Mutations in a minibinder directed at TsaE

A loop tyrosine beside an accessible strand edge marks the binding site on the target, the tRNA threonylcarbamoyladenosine biosynthesis protein TsaE from Geobacteraceae. Variants of a 78-residue minibinder were compared at this site, each made from the running best and judged against it. All structures and binding outcomes were computed, and none was checked by experiment.

Target sequence: MSRVQITTGSSQETEELGACLGSLLKPGAFLALQGDLGGGKTCLTRGVVAALAPQSADHVASPTYAIMNSYPGNTPVYHFDFYRLRGDDDIAELGFEEYFHGDGVCVVEWSERLEELLPDDALTLLFEYGEDNQRRITITSSGQKSDMVLEQLSETFKKQKKL

Starting binder sequence: MKVEFKLIFLSKSGALITVIYLVEAPESVDVEKLQKMSPEELHKYILDNFPEARNDAHMQVIINEGFRAVDYEAERVR

Modelled complex:
């Protein structure tokens, strides 16, 4: 289990973080987006889509009423918002479990609705306000695949920080 | 009654974008009739009858960019 904190100073930087993260993800990856900063979640998701499904990046919007938006690509991205669902029973009834272990990357808002269906190996991204338009994003890995992604992300950001 | 709509739109770049809605619909709604509509007719039906879906942020992108509905599934959820 690993943990990294990254501070971004703008929506563009958050999107760039998402693109860097997305470039490291493989099919079966699960990103749980948490916290009270909805705009940051959308910006990060746009970056992930730009890396994995670039023809869809300009169309990314948070599913405010929709349950899922898909973004086709060599590695498709499945963008969920479970706010309007009650929990595991609703998610199982709709058959969404297949996406969590499938051919693409899941980006899940309101993942707190999941209990037993939450994948054991996931990246959790907690979005918090910082000062002066800064965003603090705490990324926690919970399994072997997510640990490797988080280590690679940390290495990549060390190189970029030398700029 | 809950109805799952799985809509497929064709973007201007040729990408197929899937959007899934779960809506609360009156019990009088005939899901079998919905399944016989064209994709464009179903999309209009959703926009006319479910304002929360119409006002969805991604749906507004779809409308403003002029993406065309090309397929769908509609299914009652138990």
């Amino acid at each position: 289990m690993s943990r990294v904190q990254i501070t971004t100073g703008s929506s563009q930087e958050t999107e760039e973080l998402g693109a860097c993260l997305g470039s490291l993800l493989k099919p079966g990856a699960f990103l749980a987006l948490q916290g009270d900063l909805g705009g940051g979640k959308t910006c990060l998701t746009r970056g992930v889509v730009a890396a994995l499904a670039p023809q869809s990046a300009d169309h990314v919007a948070s599913p405010t009423y929709a349950i899922m938006n898909s973004y086709p690509g060599n590695t498709p991205v499945y963008h969920f918002d479970f706010y309007r669902l009650r929990g595991d029973d609703d998610i199982a009834e709709l058959g969404f479990e297949e996406y969590f272990h499938g051919d693409g990357v899941c980006v899940v808002e309101w993942s707190e609705r999941l209990e037993e269906l939450l994948p054991d190996d996931a990246l959790t991204l907690l979005f918090e306000y910082g000062e002066d338009n800064q965003r603090r994003i705490t990324i926690t890995s919970s399994g072997q695949k997510s640990d490797m992604v988080l280590e690679q992300l940390s290495e990549t950001f060390k190189k970029q920080k030398k700029l | 009654m809950k109805v799952e709509f799985k809509l497929i739109f064709l973007s201007k770049s040729g990408a197929l974008i899937t959007v899934i809605y779960l809506v609360e619909a009156p019990e009088s709604v005939d899901v079998e009739k919905l399944q016989k509509m064209s994709p464009e007719e179903l999309h209009k039906y959703i926009l006319d009858n479910f304002p929360e879906a119409r006002n969805d942020a991604h749906m507004q992108v779809i409308i403003n960019e002029g993406f065309r509905a090309v397929d769908y599934e509609a299914e009652r959820v138990r």

In the starting model, the binder's second strand paired with the target's strand edge, binder Thr18 and Ile20 forming backbone hydrogen bonds with target Ile67, Met68 and Ser70. Binder Tyr21, Val23, Glu52, Ala53 and Asp56 surrounded the loop tyrosine, target Tyr65. On one flank, the binder's fourth helix met target His59. On the other, its first strand and C-terminal tail lay near target Arg86, Glu93 and Leu94.

In trial 1, the Val61His mutant was predicted to bind less avidly than the starting design. Valine, in the binder's fourth helix, had rested against target His59. The mutant could not be placed reliably on the target, so a poor fit of the larger, more polar ring was only a possible explanation.

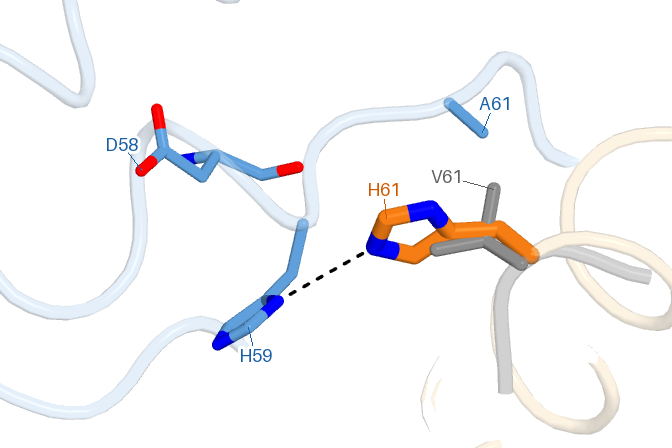
Val61His, with the old side chain in gray, the new one in orange, and target Asp58, His59 and Ala61 in blue. Throughout, dashed lines are the polar contacts of just the one model drawn; some don't hold up in repeat predictions, and the text doesn't count them.

Trial 2 combined Lys2Arg and Val19Thr, and the predicted effect was a far tighter hold. In the binder's first strand, arginine remained near the like charge of target Arg86, as lysine had been, but added a salt bridge to target Asp90. In the second strand, threonine only grazed target Ala66, Met68 and Asn69, like the valine before it. The salt bridge plausibly outweighed losses elsewhere, including the contact of binder Leu22 with target Leu94, although neither mutation was tested alone. Both were carried forward.

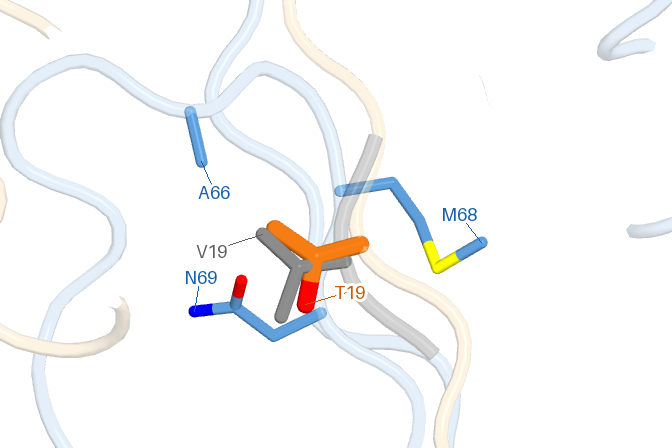
Val19Thr beside target Ala66, Met68 and Asn69.

Trial 3 concerned Glu4Tyr, and predicted binding improved. Glutamate in the binder's first strand had lain against target Leu94, whereas tyrosine reached both Leu94 and Phe96. An aromatic ring probably suited this hydrophobic patch better than a carboxylate, which is costly to shield from water. This variant became the running best.

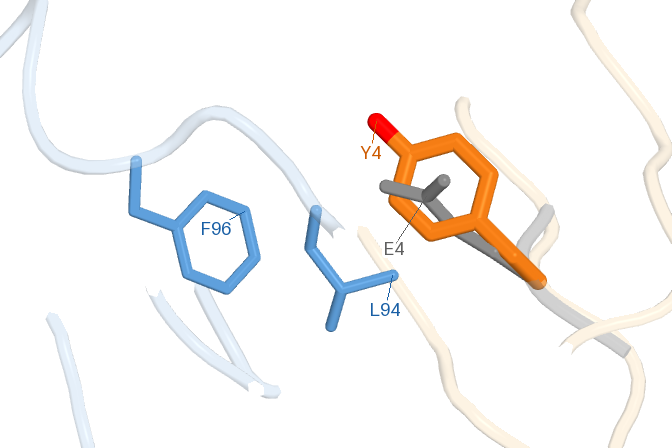
Glu4Tyr with target Leu94 and Phe96.

With Val61Gln in trial 4, the modelled hold on the target loosened. Glutamine kept valine's contact with target His59 and added a hydrogen bond to the backbone of target Asp58. However, its helix neighbors His58 and Glu65 lost contact with target Tyr71 and His59, respectively. Together with the histidine result, this suggested that larger polar side chains sat poorly here, and valine was retained.

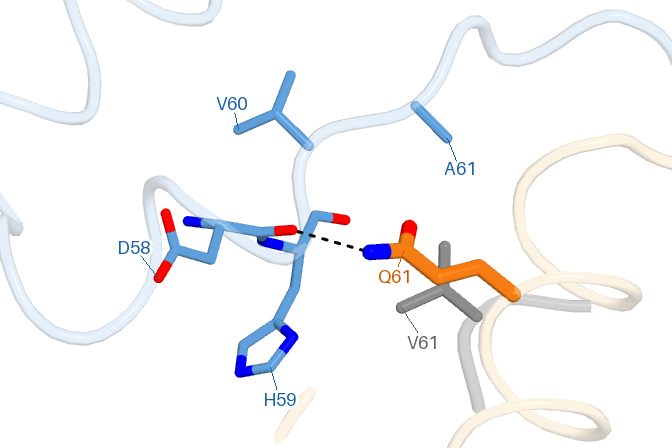
Val61Gln near target Asp58, His59, Val60 and Ala61.

Trial 5 evaluated Ile20Leu, His58Trp and Val77Ile, and this binder was computed to bind far more weakly than the running best. Leucine preserved the strand's backbone bonds but lost isoleucine's packing against target Ile67. Tryptophan in the fourth helix added contact with target His59, and isoleucine in the tail reached target Glu93. Meanwhile, binder Ala57 lost its backbone bond to target Thr64, and binder Phe67 parted from target His59. Poorer strand packing or crowding by tryptophan could have been responsible.

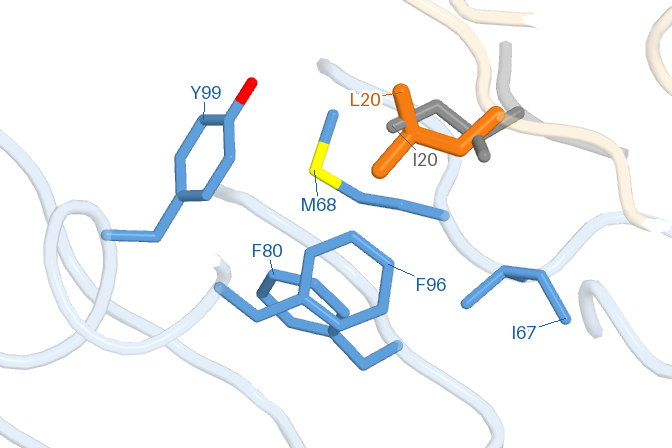
Ile20Leu among target Ile67, Met68, Phe80, Phe96 and Tyr99.

The variant in trial 6, carrying Ile17Met, Ala57Ile and Phe67Leu, was expected to bind less avidly than the running best. Methionine in the second strand kept contact with target Pro72 and extended to target His59, while leucine in the loop gave up phenylalanine's contact with that histidine. In the fourth helix, isoleucine lay against target Ala61 and Thr64 but lacked alanine's backbone bond to Thr64. The added nonpolar contacts apparently did not repay these losses.

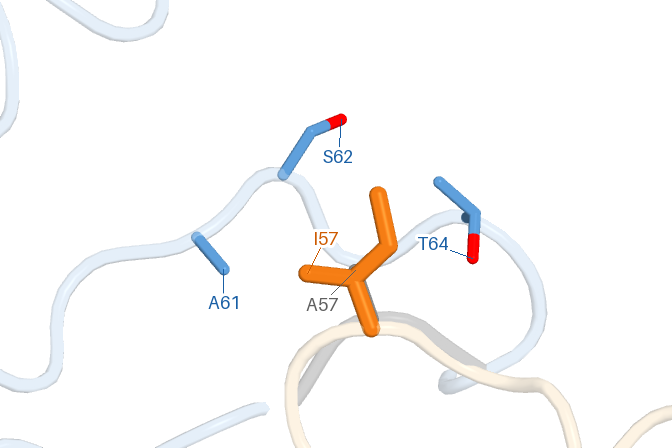
Ala57Ile beside target Ala61, Ser62 and Thr64.

In trial 7, the mutant bearing Arg2Tyr, Thr19Tyr and Asp56Val was predicted to bind far less avidly than the running best. No dependable model of the complex emerged. The mutations removed the charge that had paired with target Asp90, put a large ring at a strand position of only glancing contact, and eliminated the loop carboxylate that had hydrogen-bonded to target Thr64, Tyr65 and Ala66. Any of these might have contributed.

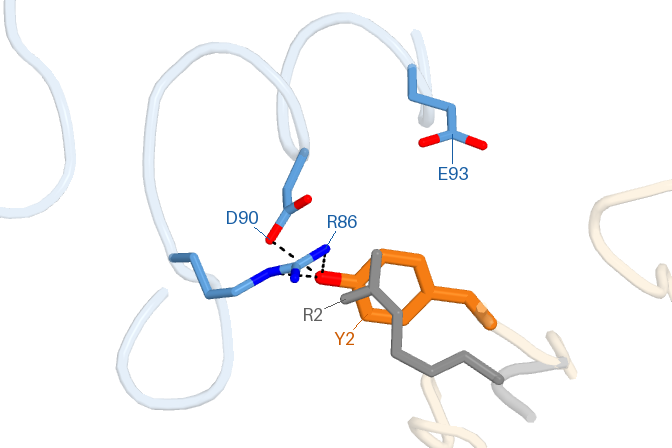
Arg2Tyr with target Arg86, Asp90 and Glu93.

The mutation in trial 8 was Ile17Ser, and the predicted hold was neither tighter nor looser. Serine touched target Pro72 as isoleucine had, and binder Thr19 gained a hydrogen bond to target Asn69. A large hydrophobic side chain therefore seemed unnecessary at this strand position. The running best was unchanged.

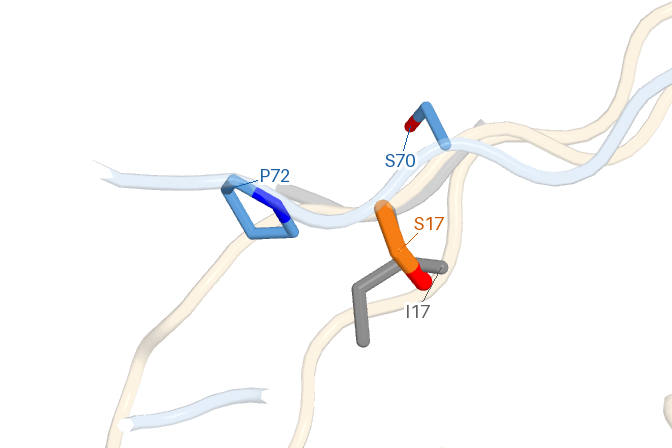
Ile17Ser next to target Ser70 and Pro72.

Trial 9 examined Ile20Leu, Val61Met and Glu65Asp, and predicted binding worsened greatly. Leucine again kept the backbone pairing while losing the packing against target Ile67. In the fourth helix, methionine maintained valine's contact with target His59, but the shorter aspartate scarcely reached that residue. Binder His58 and Val77 also lost contact with target Tyr71 and Leu94, respectively. The recurrence of Ile20Leu in a much weaker variant suggested a preference for isoleucine, whose beta branching suits strands, but did not establish it.

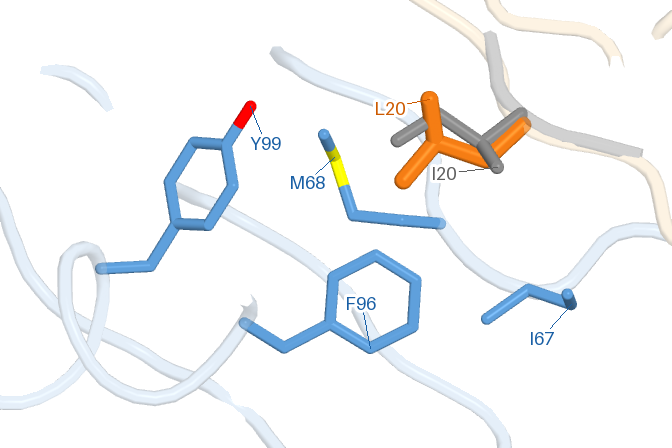
Ile20Leu with target Ile67, Met68, Phe96 and Tyr99.

With Arg2Pro and Glu65Asp in trial 10, the computed hold loosened sharply, and the binder's placement became uncertain. Arginine had formed the salt bridge to target Asp90, and glutamate had leaned on target His59. Proline has neither a charge nor a backbone amide hydrogen, so it may have both removed the bridge and disturbed the first strand. A cost from the shorter aspartate could not be excluded.

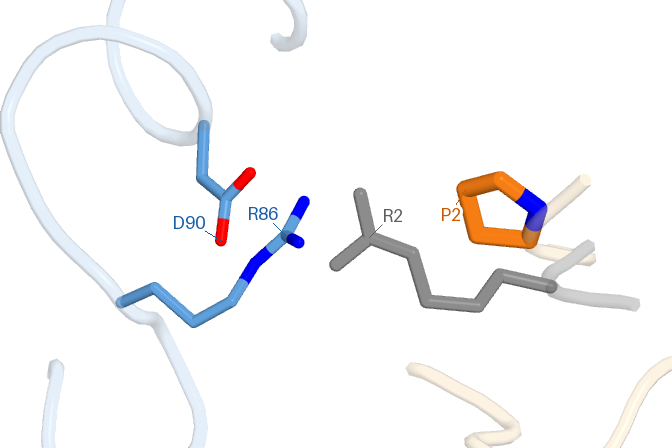
Arg2Pro near target Arg86 and Asp90.

Trial 11 tested Ser13Ala, Asp56Ser and Phe67Tyr, all in binder loops, and this design was predicted to bind far more weakly than the running best. Alanine lost a marginal contact with target Gln55, and tyrosine only brushed target His59, where phenylalanine had rested. Serine at position 56 made none of aspartate's hydrogen bonds to target Thr64, Tyr65 and Ala66, and neighboring binder Ala57 lost its bond to Thr64. Loss of this network was the likeliest cause, although the trial did not isolate it.

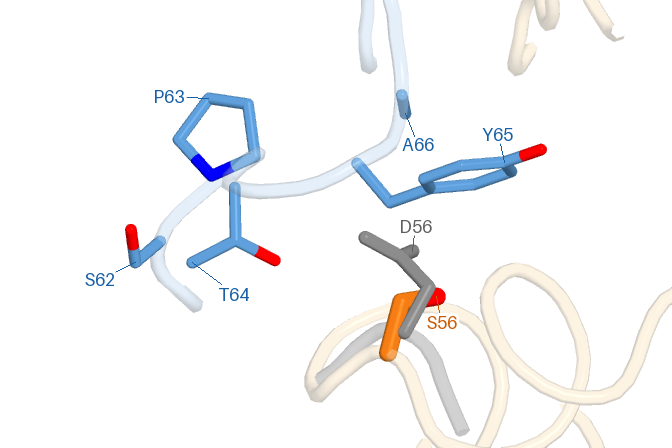
Asp56Ser beside the target loop from Ser62 to Ala66.

The Ala57Phe variant of trial 12 was expected to bind about as well as the running best. Phenylalanine kept the backbone bond to target Thr64 and also lay against that residue. This helix position evidently had room for a ring, but the extra contact brought no clear benefit, and alanine stayed.

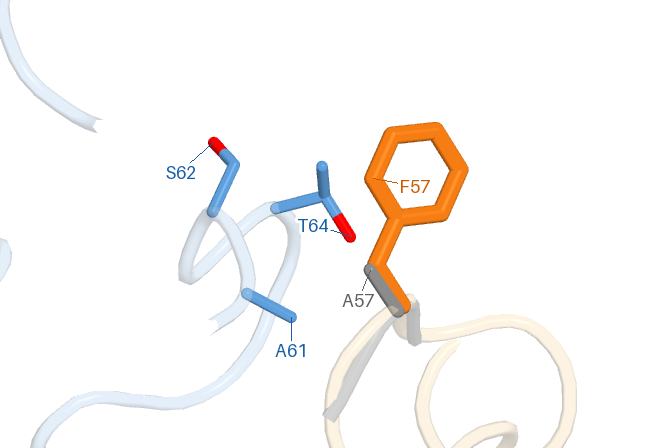
Ala57Phe with target Ala61, Ser62 and Thr64.

In trial 13, the mutant with Tyr4Phe and Glu75Arg was predicted to bind much as the running best did. Phenylalanine retained tyrosine's contact with target Leu94 but not with Phe96. In the binder's third strand, arginine hydrogen-bonded to the backbone of target Glu93, whereas glutamate had made no lasting contact. Both mutations may have been neutral, or a loss may have offset a gain. The pair was not adopted.

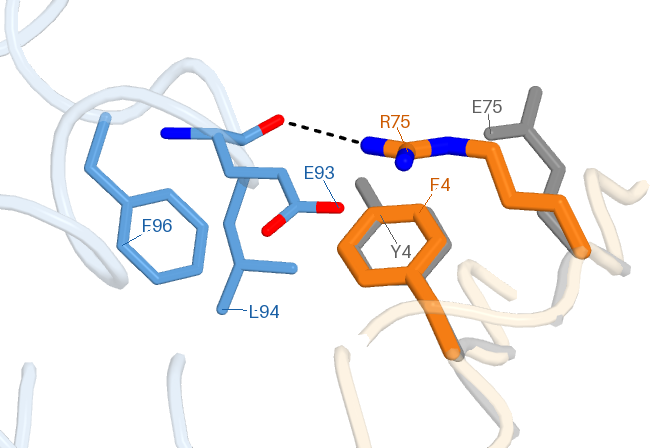
Tyr4Phe and Glu75Arg near target Glu93, Leu94 and Phe96.

Trial 14 introduced Ile17Phe and Glu65Thr, leaving the modelled hold about the same. Phenylalanine spread beyond target Pro72 to target Ser56, His59 and Tyr71, while threonine largely lost glutamate's contact with His59. Unless the two effects cancelled, binder position 17 appeared as indifferent to added bulk as it had been to its removal. The running best stood.

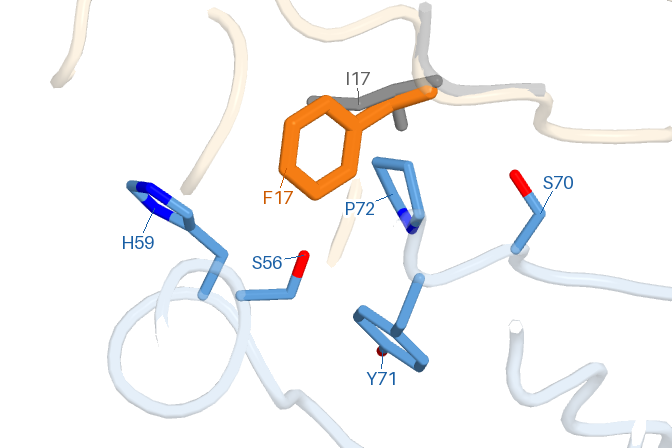
Ile17Phe among target Ser56, His59, Ser70, Tyr71 and Pro72.

Trial 15 concerned Tyr21Leu, Leu22Val and Asp56Leu, and predicted binding worsened severely. In the running best, binder Tyr21 had covered target Tyr65 and Ala66, and binder Leu22 had touched target Ile67 while bonding through its backbone to target Arg84. Leucine at position 56 resembled aspartate in shape but could not reproduce its side-chain hydrogen bonds. The fit around target Tyr65 may thus have suffered from several sides, though the model was too uncertain to show new contacts.

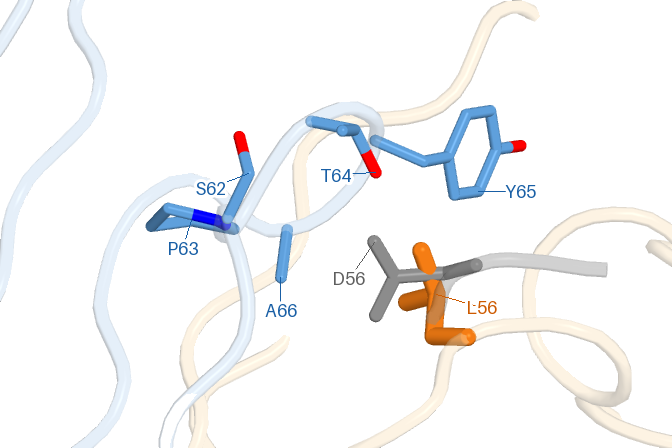
Asp56Leu with target Ser62, Pro63, Thr64, Tyr65 and Ala66.

With Ala15Leu, Ile17Ser and Glu75Arg in trial 16, the predicted hold tightened. Leucine in the second strand kept alanine's contact with target Pro72 and reached target Gln55, while serine stayed against Pro72. Arginine replaced an unengaged glutamate and this time formed a salt bridge with target Glu93 as well as a bond to its backbone. Binder Tyr4 lost contact with target Phe96, and binder Glu65 drew back from target His59. Since Ile17Ser alone had been neutral, the leucine, the salt bridge or both probably supplied the gain. All three mutations were carried forward.

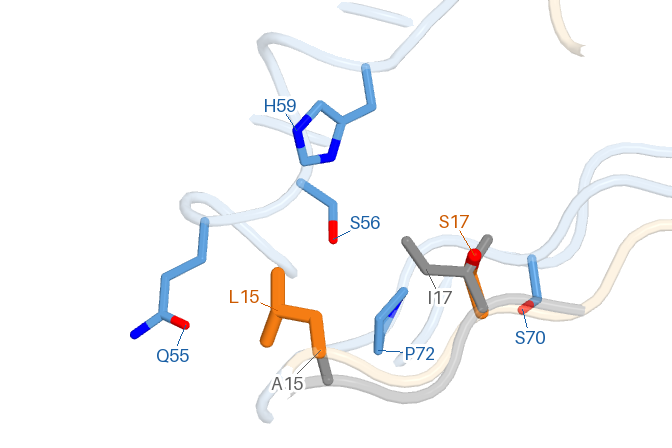
Ala15Leu and Ile17Ser beside target Gln55, Ser56, His59, Ser70 and Pro72.

Trial 17 evaluated Asp56Ile, and this binder was computed to bind far more weakly than the new running best. Aspartate had bonded to the backbone of target Thr64, Tyr65 and Ala66 and to the Thr64 side chain, whereas isoleucine made no stable contact. The binder shifted, and its Val23, Glu52 and Ala53 all left target Tyr65, while new contacts formed at target Ile67 and Arg84. This single mutation supported the inference that the carboxylate anchored the binder on the target loop, consistent with the valine, serine and leucine variants.

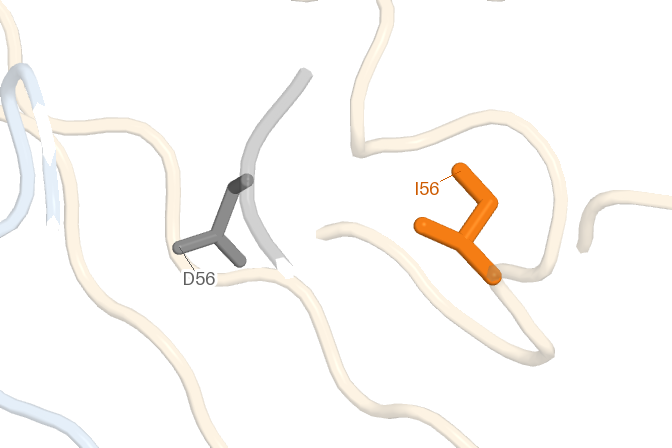
Asp56Ile, with the previous binder superimposed on the new pose and no target residue near enough to be drawn.

The variant in trial 18, carrying Thr18Ala, Glu52Leu and Glu65Leu, was expected to bind about as well as the running best. Alanine lost threonine's contact with target Met68 but kept the backbone bonds to target Ser70, which may have mattered more. Leucine in the third helix lay against target Tyr65 as glutamate had, and leucine in the fourth restored contact with target His59. Binder Lys6 also gained a hydrogen bond to target Tyr99. With no net advantage, these mutations were not retained.

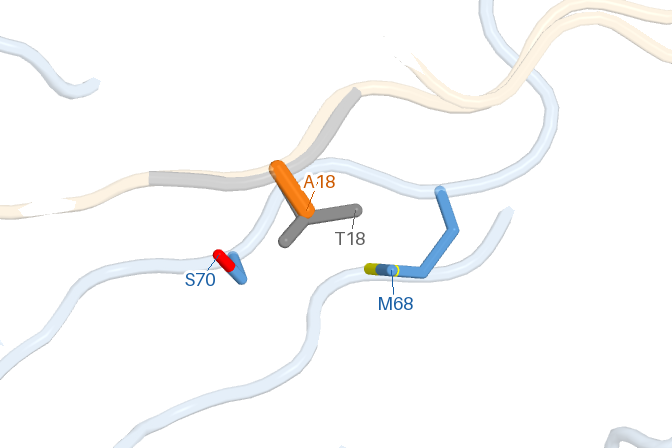
Thr18Ala next to target Met68 and Ser70.

The best design overall came from trial 16 and carried Lys2Arg, Glu4Tyr, Ala15Leu, Ile17Ser, Val19Thr and Glu75Arg. It was predicted to bind far better than the starting design, and its interface was modelled with confidence.

Final binder sequence: MRVYFKLIFLSKSGLLSTTIYLVEAPESVDVEKLQKMSPEELHKYILDNFPEARNDAHMQVIINEGFRAVDYEARRVR

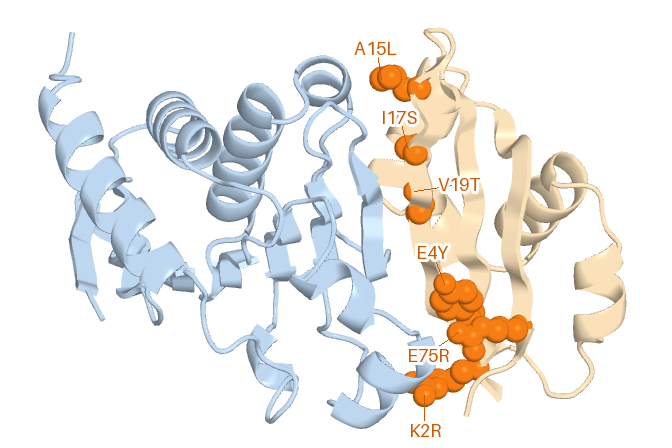
The final complex, with the target in pale blue, the binder in pale orange and the side chains that differ from the start as orange spheres.

Overall, the predictions favored a binder that paired its backbone with the target strand from Ile67 to Ser70 and enclosed target Tyr65. The clearest side-chain preference was for aspartate at binder position 56, hydrogen-bonded to the loop carrying that tyrosine. Every variant lacking it was predicted to bind far more weakly. Binder Ile20, Tyr21, Leu22 and His58 completed this central surface and appeared worth keeping, although they were only mutated in combinations.

On the flanks, the predictions favored an aromatic residue over glutamate at binder position 4, against target Leu94, and a compact valine at position 61, against target His59. Combined mutations also supported arginines at binder positions 2 and 75, facing target Asp90 and Glu93, leucine at 15 beside target Gln55 and Pro72, and phenylalanine at 67 beside target His59. Binder position 17 tolerated both small and large side chains. The changes to avoid were replacing Asp56, placing larger polar residues at position 61 and, less certainly, removing Arg2 or exchanging Ile20 for leucine.